The target was a haemophore haem-binding domain-containing protein from Mycobacteroides abscessus, represented by a sequence that may cover only one domain: MQATNSALGIYFDKYPEANAVITDAYLQPESVGASNIRAYFAAHPQQDRELKDIMAPLDDKKRECRTV

Its site was mostly helical, with nonpolar side chains interspersed among charged and polar ones. The starting design was a helical minibinder of 93 residues: SEEEEELEEELLEELQRVLLIIVENFVRTMAERNMKEVRRRGELSEEVVRKIRRTAKRALRDMVKEYGLEKKAEEVEEFLEELEEIIRELAKQ

Backbone model:
């Protein structure tokens, strides 16, 4: 039995309002949802940075694929 | 090349793990928002489950496009089938 704590899961526990905005965005038309997500993170730059840091390893892996 | 293919497979696997975490979080959030009905029925409604499936498919397609994995179409389709089964199991809790 594995309890998996991921940085992303911890992030959503730490920032429940960000979780709510993202959840609501997927319940809205795509353009409206994207706009609301952008507005939220523009108002909360620290939360935006923390999420980007969590996703950075995926961006690094993408860059590795392009250089091979 | 063989090396390029291995890196792309690793990237797809990592995206799949990330998507599963997002889907689990989304299902939990939807269950919390529909708590009265979940307590009465013992599960999420089919309408809510359909919304979750649609959202997960959209997210997967966006991630595949963002990370340049369009040539992995067969693997993406296989994961979508697994994801639908996982969503139904999560919805029964």
């Amino acid at each position: 039995m594995q309890a998996t704590n991921s940085a992303l899961g911890i992030y959503f526990d730490k920032y429940p309002e960000a979780n709510a905005v993202i959840t609501d965005a997927y319940l809205q038309p795509e353009s409206v949802g994207a706009s609301n997500i952008r507005a939220y993170f523009a108002a909360h730059p620290q939360q935006d940075r923390e999420l980007k840091d969590i996703m950075a390893p995926l961006d690094d892996k993408k860059r590795e694929c392009r250089t091979v | 090349s063989e090396e390029e293919e291995e890196l792309e497979e690793e990237l797809l696997e990592e995206l799949q793990r990330v998507l599963l975490i997002i889907v689990e979080n989304f299902v939990r959030t939807m269950a919390e928002r529909n708590m009265k009905e979940v307590r009465r029925r013992g599960e999420l409604s089919e309408e809510v489950v359909r919304k979750i499936r649609r959202t997960a498919k959209r997210a997967l397609r966006d991630m595949v496009k963002e990370y340049g994995l369009e040539k992995k179409a067969e693997e993406v389709e296989e994961f979508l089938e697994e994801l639908e089964e996982i969503i139904r199991e999560l919805a029964k809790q």

The binder's first helix ran across the site from target Val68, past Leu58 and Leu8, to Asp24 and Leu27, while its second helix met target Tyr26, Glu30 and Lys62. Each design was built on and compared with the best one so far, termed the reference. Every structure and binding outcome described here was predicted by computation rather than measured.

## Design 1: L11V

The first-helix edit L11V was expected to weaken binding. Binder Leu11 had rested against target Leu58, Lys61 and Lys62, and the shorter, β-branched valine may have failed to fill that space. The edited complex could not be modelled reliably, so its contacts were unknown and the starting design remained the reference.

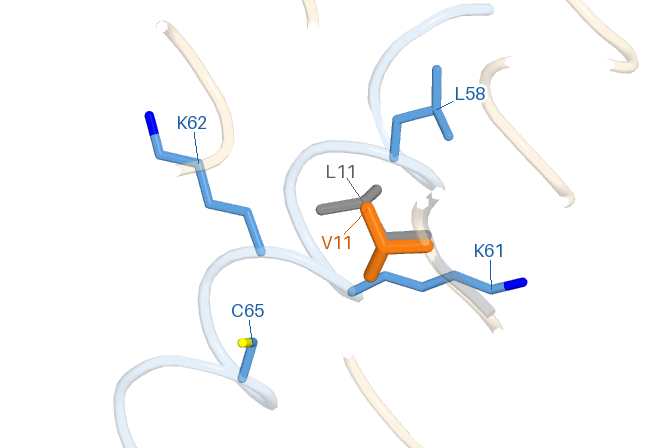
Binder edit L11V is shown with the old side chain in gray, the new one in orange, and target Leu58, Lys61, Lys62 and Cys65 in blue. Dashes in these pictures mark polar contacts in a single prediction; some don't hold up in repeat predictions, and the text doesn't count them.

## Design 2: E14S

When E14S was examined, the prediction was reduced binding. Although charged, binder Glu14 had lain against target Leu58, presumably through methylene groups that serine largely lacks. No dependable binding geometry emerged to test this explanation, and glutamate was retained.

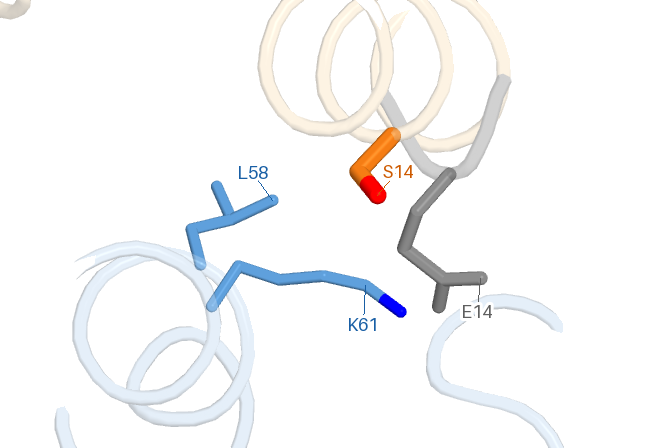
Binder edit E14S is shown beside target Leu58 and Lys61.

## Design 3: L15Y

Modelling L15Y suggested poorer binding to the target. Binder Leu15 had also touched target Leu58, where a bulky ring with a polar tip may have been difficult to accommodate. The binder's placement became uncertain, and the edit was dropped.

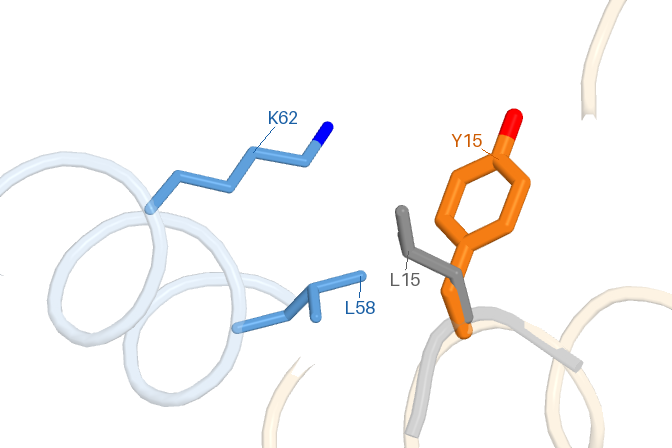
Binder edit L15Y is shown with target Leu58 and Lys62.

## Design 4: R33Q

R33Q was predicted to weaken binding. Further along the first helix, binder Arg33 had leaned on target Thr23 and formed a salt bridge with Asp24. Neutral glutamine cannot supply that charge pairing, a plausible cost, although no trustworthy complex was obtained. Arginine was kept.

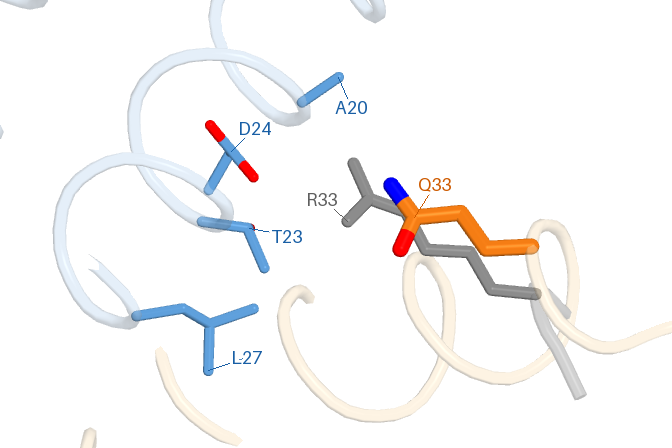
Binder edit R33Q is shown with target Ala20, Thr23, Asp24 and Leu27.

## Design 5: R58Y

For R58Y, the calculation indicated reduced binding. Binder Arg58, in the second helix, had lain against target Glu30, an acidic neighbour probably better matched by a flexible cation than by a rigid ring. The tyrosine's contacts could not be assigned with confidence, and the reference stood.

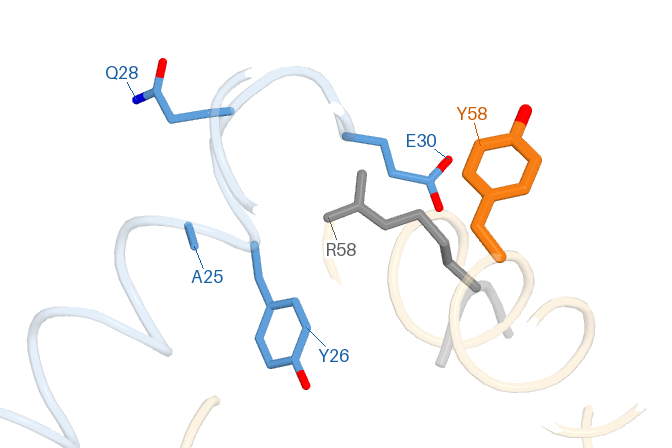
Binder edit R58Y is shown near target Ala25, Tyr26, Gln28 and Glu30.

## Design 6: F26L

Evaluation of F26L suggested poorer predicted binding. Binder Phe26, in the first helix, had covered target Thr23 and Tyr26, and leucine may have been an inadequate substitute for its broad aromatic face. The model gave no reliable arrangement of the two proteins, and phenylalanine stayed.

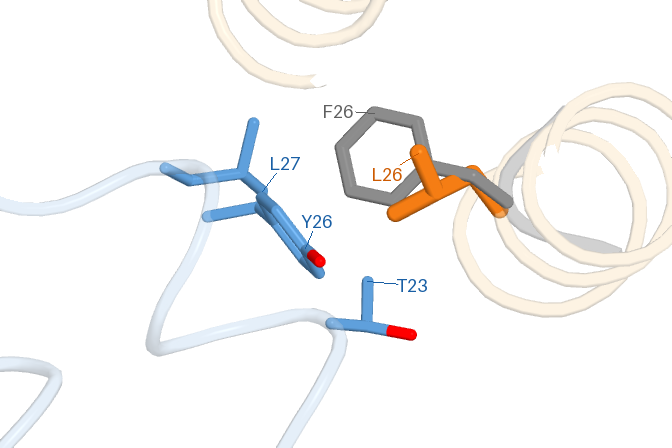
Binder edit F26L is shown with target Thr23, Tyr26 and Leu27.

## Design 7: E4L

E4L was expected to strengthen binding greatly. Near the start of the first helix, binder Glu4 had only grazed target Cys65 and Val68, whereas leucine settled against both. Covering this nonpolar patch with a hydrocarbon side chain in place of a carboxylate probably accounted for the gain.

The binder's second helix also engaged more fully: its Arg58 formed hydrogen bonds to the backbone of target Ala25 and Gln28, and its Ala59 met target Tyr26. This design became the reference.

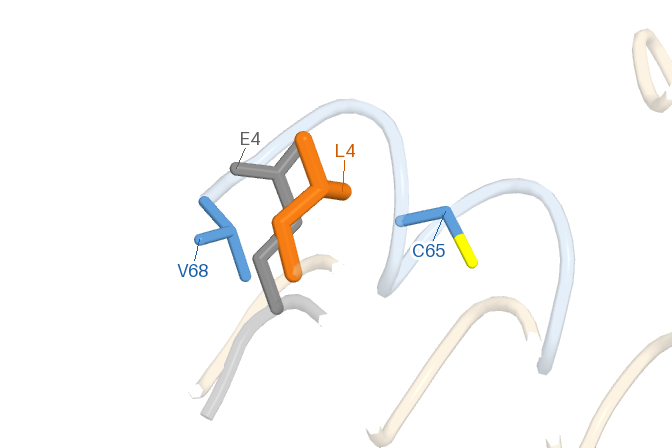
Binder edit E4L is shown beside target Cys65 and Val68.

## Design 8: T55A

When T55A was examined, the prediction was enhanced binding. Both threonine and alanine at this second-helix position lay against target Tyr26. Alanine favors helices and carries no hydroxyl to bury, so it may have made the same contact at lower cost.

Binder Phe26 meanwhile shifted its packing from target Leu27 to Tyr26, while binder Ile22 and Arg33 drew away from target Leu8 and Thr23, respectively. T55A joined E4L in the reference.

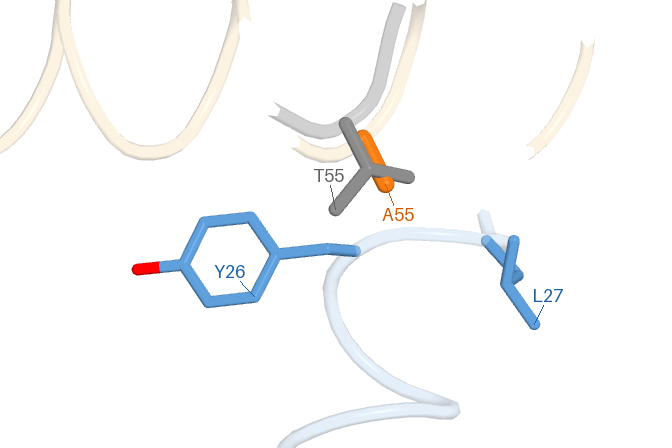
Binder edit T55A is shown with target Tyr26 and Leu27.

## Design 9: N25A

Modelling N25A suggested poorer binding to the target. Binder Asn25, in the first helix, had rested on target Phe12 and hydrogen-bonded to Asn19. Alanine merely brushed these residues and Thr23, apparently lacking the reach and polar group needed there. Binder Phe26 gained contact with target Ile22, but binder Arg58 lost its packing against target Glu30. The edit was discarded.

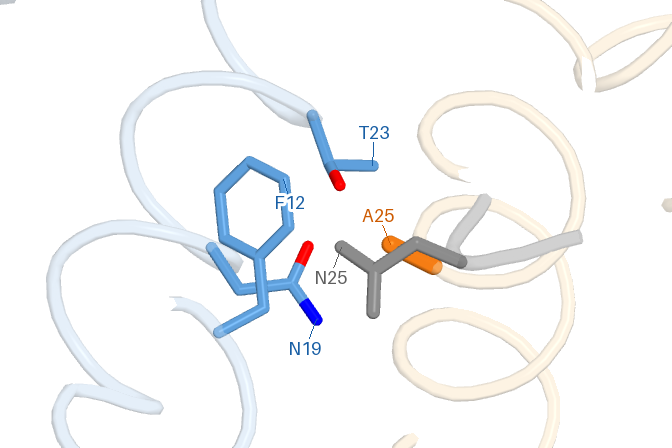
Binder edit N25A is shown with target Phe12, Asn19 and Thr23.

## Design 10: R28K

R28K was expected to leave binding essentially unchanged. Binder Arg28, in the first helix, had formed a salt bridge with target Asp13, and lysine preserved it. The positive charge therefore seemed to matter more than the shape of the group carrying it. The reference kept arginine.

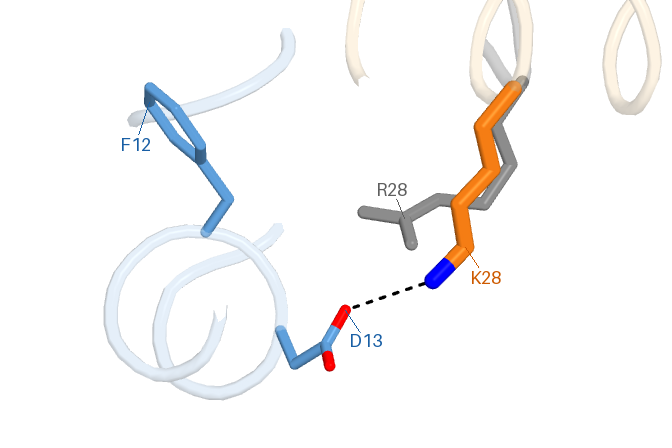
Binder edit R28K is shown beside target Phe12 and Asp13.

## Design 11: N25E

For N25E, the calculation indicated sharply reduced binding. Like asparagine, glutamate touched target Phe12 and hydrogen-bonded to Asn19, but it also brought a negative charge close to target Asp13. Repulsion was thus the likeliest reason that it fared so poorly. Elsewhere, binder Thr29 lost its hydrogen bond to target Asn19, and binder Leu15 gained contact with target Leu58. Asparagine was retained.

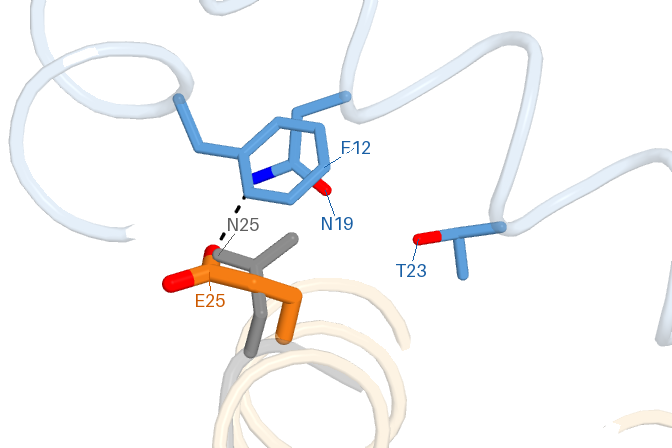
Binder edit N25E is shown with target Phe12, Asn19 and Thr23.

## Design 12: R58K

Evaluation of R58K suggested poorer predicted binding. Binder Arg58 had hydrogen-bonded to the backbone of target Ala25 and Gln28 while lying against Tyr26 and Glu30; lysine kept only the Tyr26 contact. Binder Asp62 no longer sat near the like charge of target Glu30, but this evidently did not compensate. Together with R58Y, the result implied a need for arginine's reach and branched hydrogen-bonding group, beyond charge alone. The edit was not adopted.

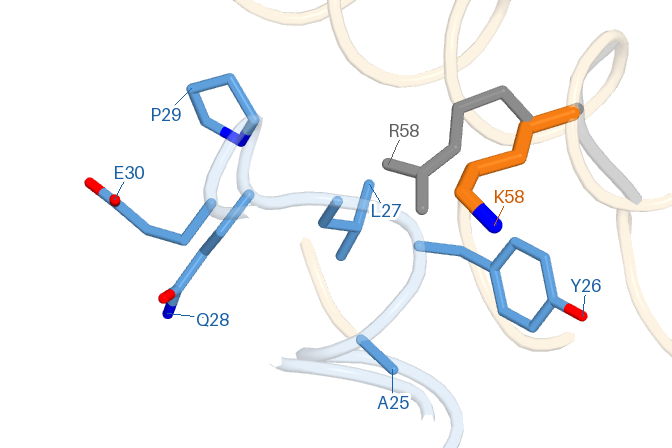
Binder edit R58K is shown with the target segment from Ala25 to Glu30.

## Design 13: I21V+T29H+K51L

I21V+T29H+K51L was predicted to strengthen binding. In the first helix, binder Val21 kept isoleucine's contacts with target Asn5 and Leu8 but gave up Phe12. Binder His29 stayed against target Thr23, added Ala20, and replaced threonine's hydrogen bond to Asn19 with one to Asp24. In the second helix, binder Leu51 scarcely reached target Leu27, like the lysine before it.

Binder Val18 also gained contact with target Thr4 and Asn5, and binder Ile22 returned to target Leu8. Binder Arg58 lost its bond to target Ala25 and its packing against Glu30. Histidine's ability to pack while donating a hydrogen bond to a carboxylate may have helped, but no edit was tested alone. All three passed into the reference.

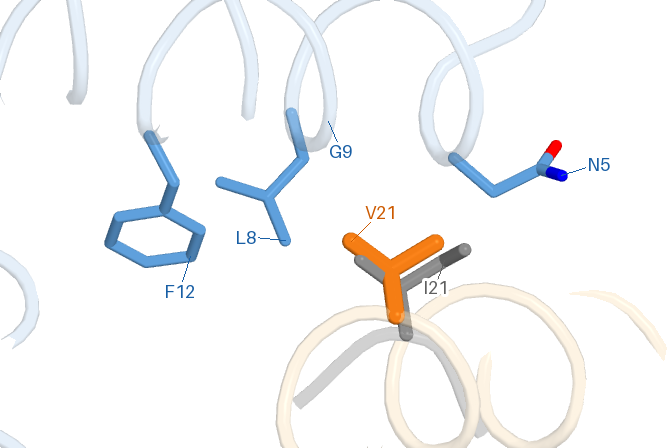
Binder edit I21V is shown with target Asn5, Leu8, Gly9 and Phe12.

## Design 14: L15V

When L15V was examined, the prediction was reduced binding. Binder Leu15 now only skimmed target Leu58, and valine actually made firmer contact. However, binder Asn25 lost a backbone hydrogen bond with target Asn19, binder Phe26 and Met30 lost contact with target Ile22 and Thr23, respectively, and binder Glu66 approached the like charge of target Asp59. Since tyrosine had also fared worse, leucine's shape may have helped to seat the helix. It was retained.

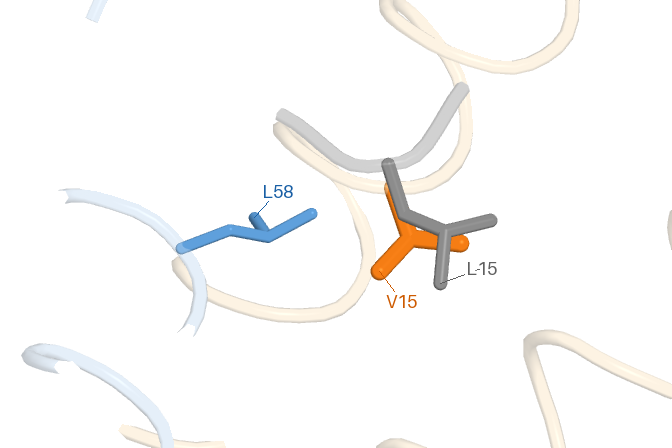
Binder edit L15V is shown beside target Leu58.

## Design 15: I87V

Modelling I87V suggested roughly unchanged binding to the target. Neither side chain at this third-helix position made persistent contact with the target, and the binder appeared to tolerate the loss of a single carbon there. The reference was left as it was.

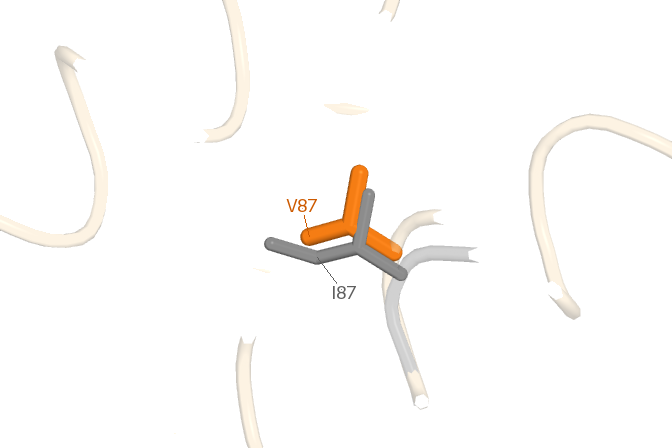
Binder edit I87V is shown with no target residue near enough to draw.

## Design 16: K36E

K36E was expected to weaken binding. Neither lysine nor glutamate at this first-helix position engaged the target steadily. Binder Arg58 regained its backbone bond to target Ala25, but binder Asn25, Phe26 and Met30 lost the same contacts as with L15V. The charge reversal may have been unfavorable toward the acidic part of the site, although no direct contact established this. Lysine was kept.

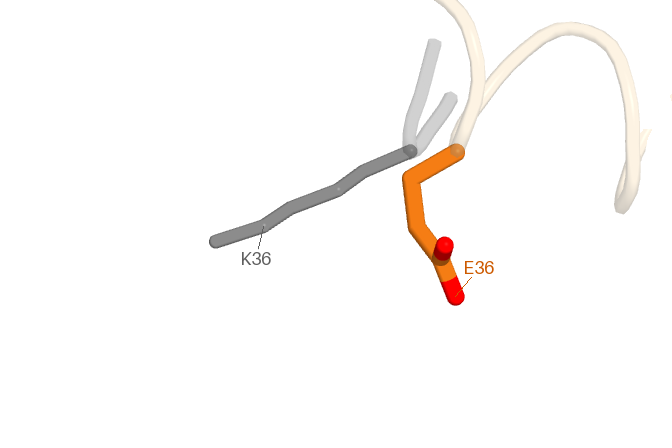
Binder edit K36E is shown with no target residue within drawing range.

## Design 17: R88E

For R88E, the calculation indicated greatly reduced binding. This third-helix position had no lasting target contact before or after the edit. Binder Val18 lost target Thr4 and Asn5, while binder Glu14 met target Met1, changes that hardly explained so large an effect. Altered overall charge or disturbed interactions within the binder were possible causes. The edit was rejected.

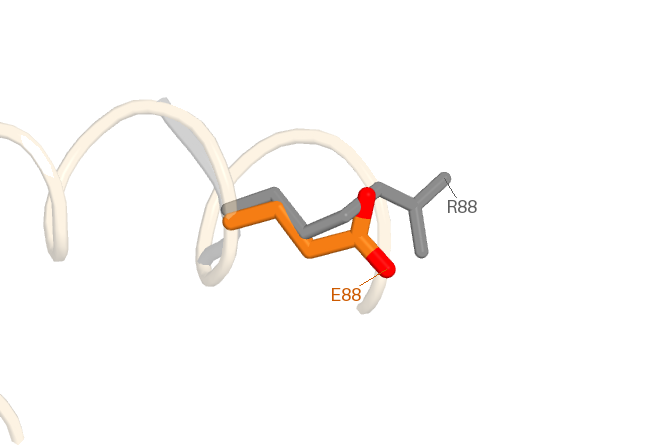
Binder edit R88E is shown with no target residue close enough to appear.

## Design 18: N25A+E32R+I87V

Evaluation of N25A+E32R+I87V suggested poorer predicted binding. Binder Ala25 retained contact with target Phe12 and the backbone hydrogen bond with Asn19, but lost asparagine's packing against Asn19. In the first helix, binder Arg32 just reached target Pro16, whereas glutamate had lacked a steady partner. Binder Val87 remained outside the interface, and binder Leu7 and Ala55 gained contact with target Val68 and Leu27, respectively.

The earlier single edits made N25A a likelier cause than I87V, but the contribution of E32R was unresolved. None was carried forward.

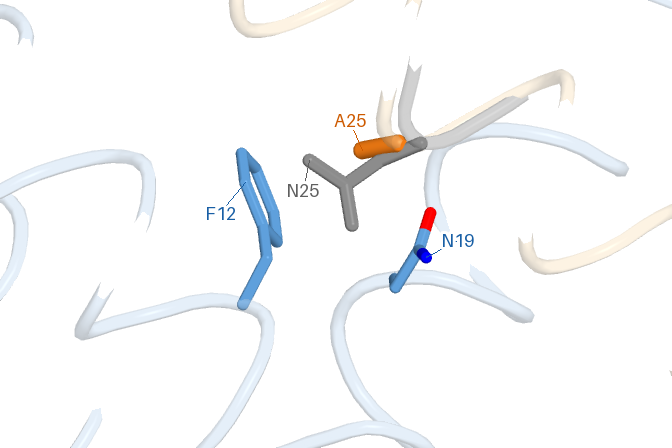
Binder edit N25A is shown beside target Phe12 and Asn19.

## The resulting interface

The best design was design 13, which carried E4L+I21V+T29H+K51L+T55A. Its interface was modelled with confidence, and its predicted binding was far better than that of the starting design.

Its sequence was: SEELEELEEELLEELQRVLLVIVENFVRHMAERNMKEVRRRGELSEEVVRLIRRAAKRALRDMVKEYGLEKKAEEVEEFLEELEEIIRELAKQ

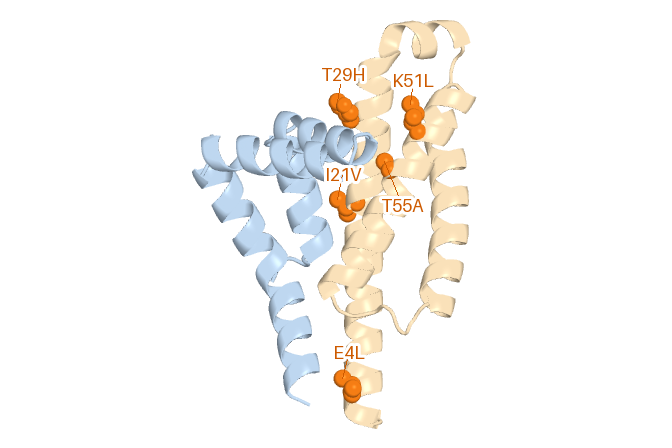
The whole final complex is shown with the target in pale blue, the binder in pale orange, and the side chains that differ from the start as orange spheres.

The predictions favored a long first helix with nonpolar contacts near its start. Leucine at binder position 4, against target Cys65 and Val68, gave the clearest gain. Around target Leu58, binder Leu11, Glu14 and Leu15 were each preferred to shorter replacements, and Leu15 also to tyrosine.

Further along, the models favored a neutral amide at binder position 25, against target Phe12 and Asn19, and an aromatic ring at binder position 26. Positive side chains at binder positions 28 and 33 matched target Asp13 and Asp24, with either arginine or lysine serving at 28. Binder Val21, His29 and Leu51 were supported only as a set. On the second helix, target Tyr26 was best met by a small alanine at position 55 and by an arginine at 58 able to bond to the nearby target backbone.

The predictions argued most strongly against glutamate at binder position 25, beside target Asp13, and at position 88, away from the interface. Together with the loss at position 36, the latter suggested avoiding basic-to-acidic edits even where the binder made no steady contact with the target.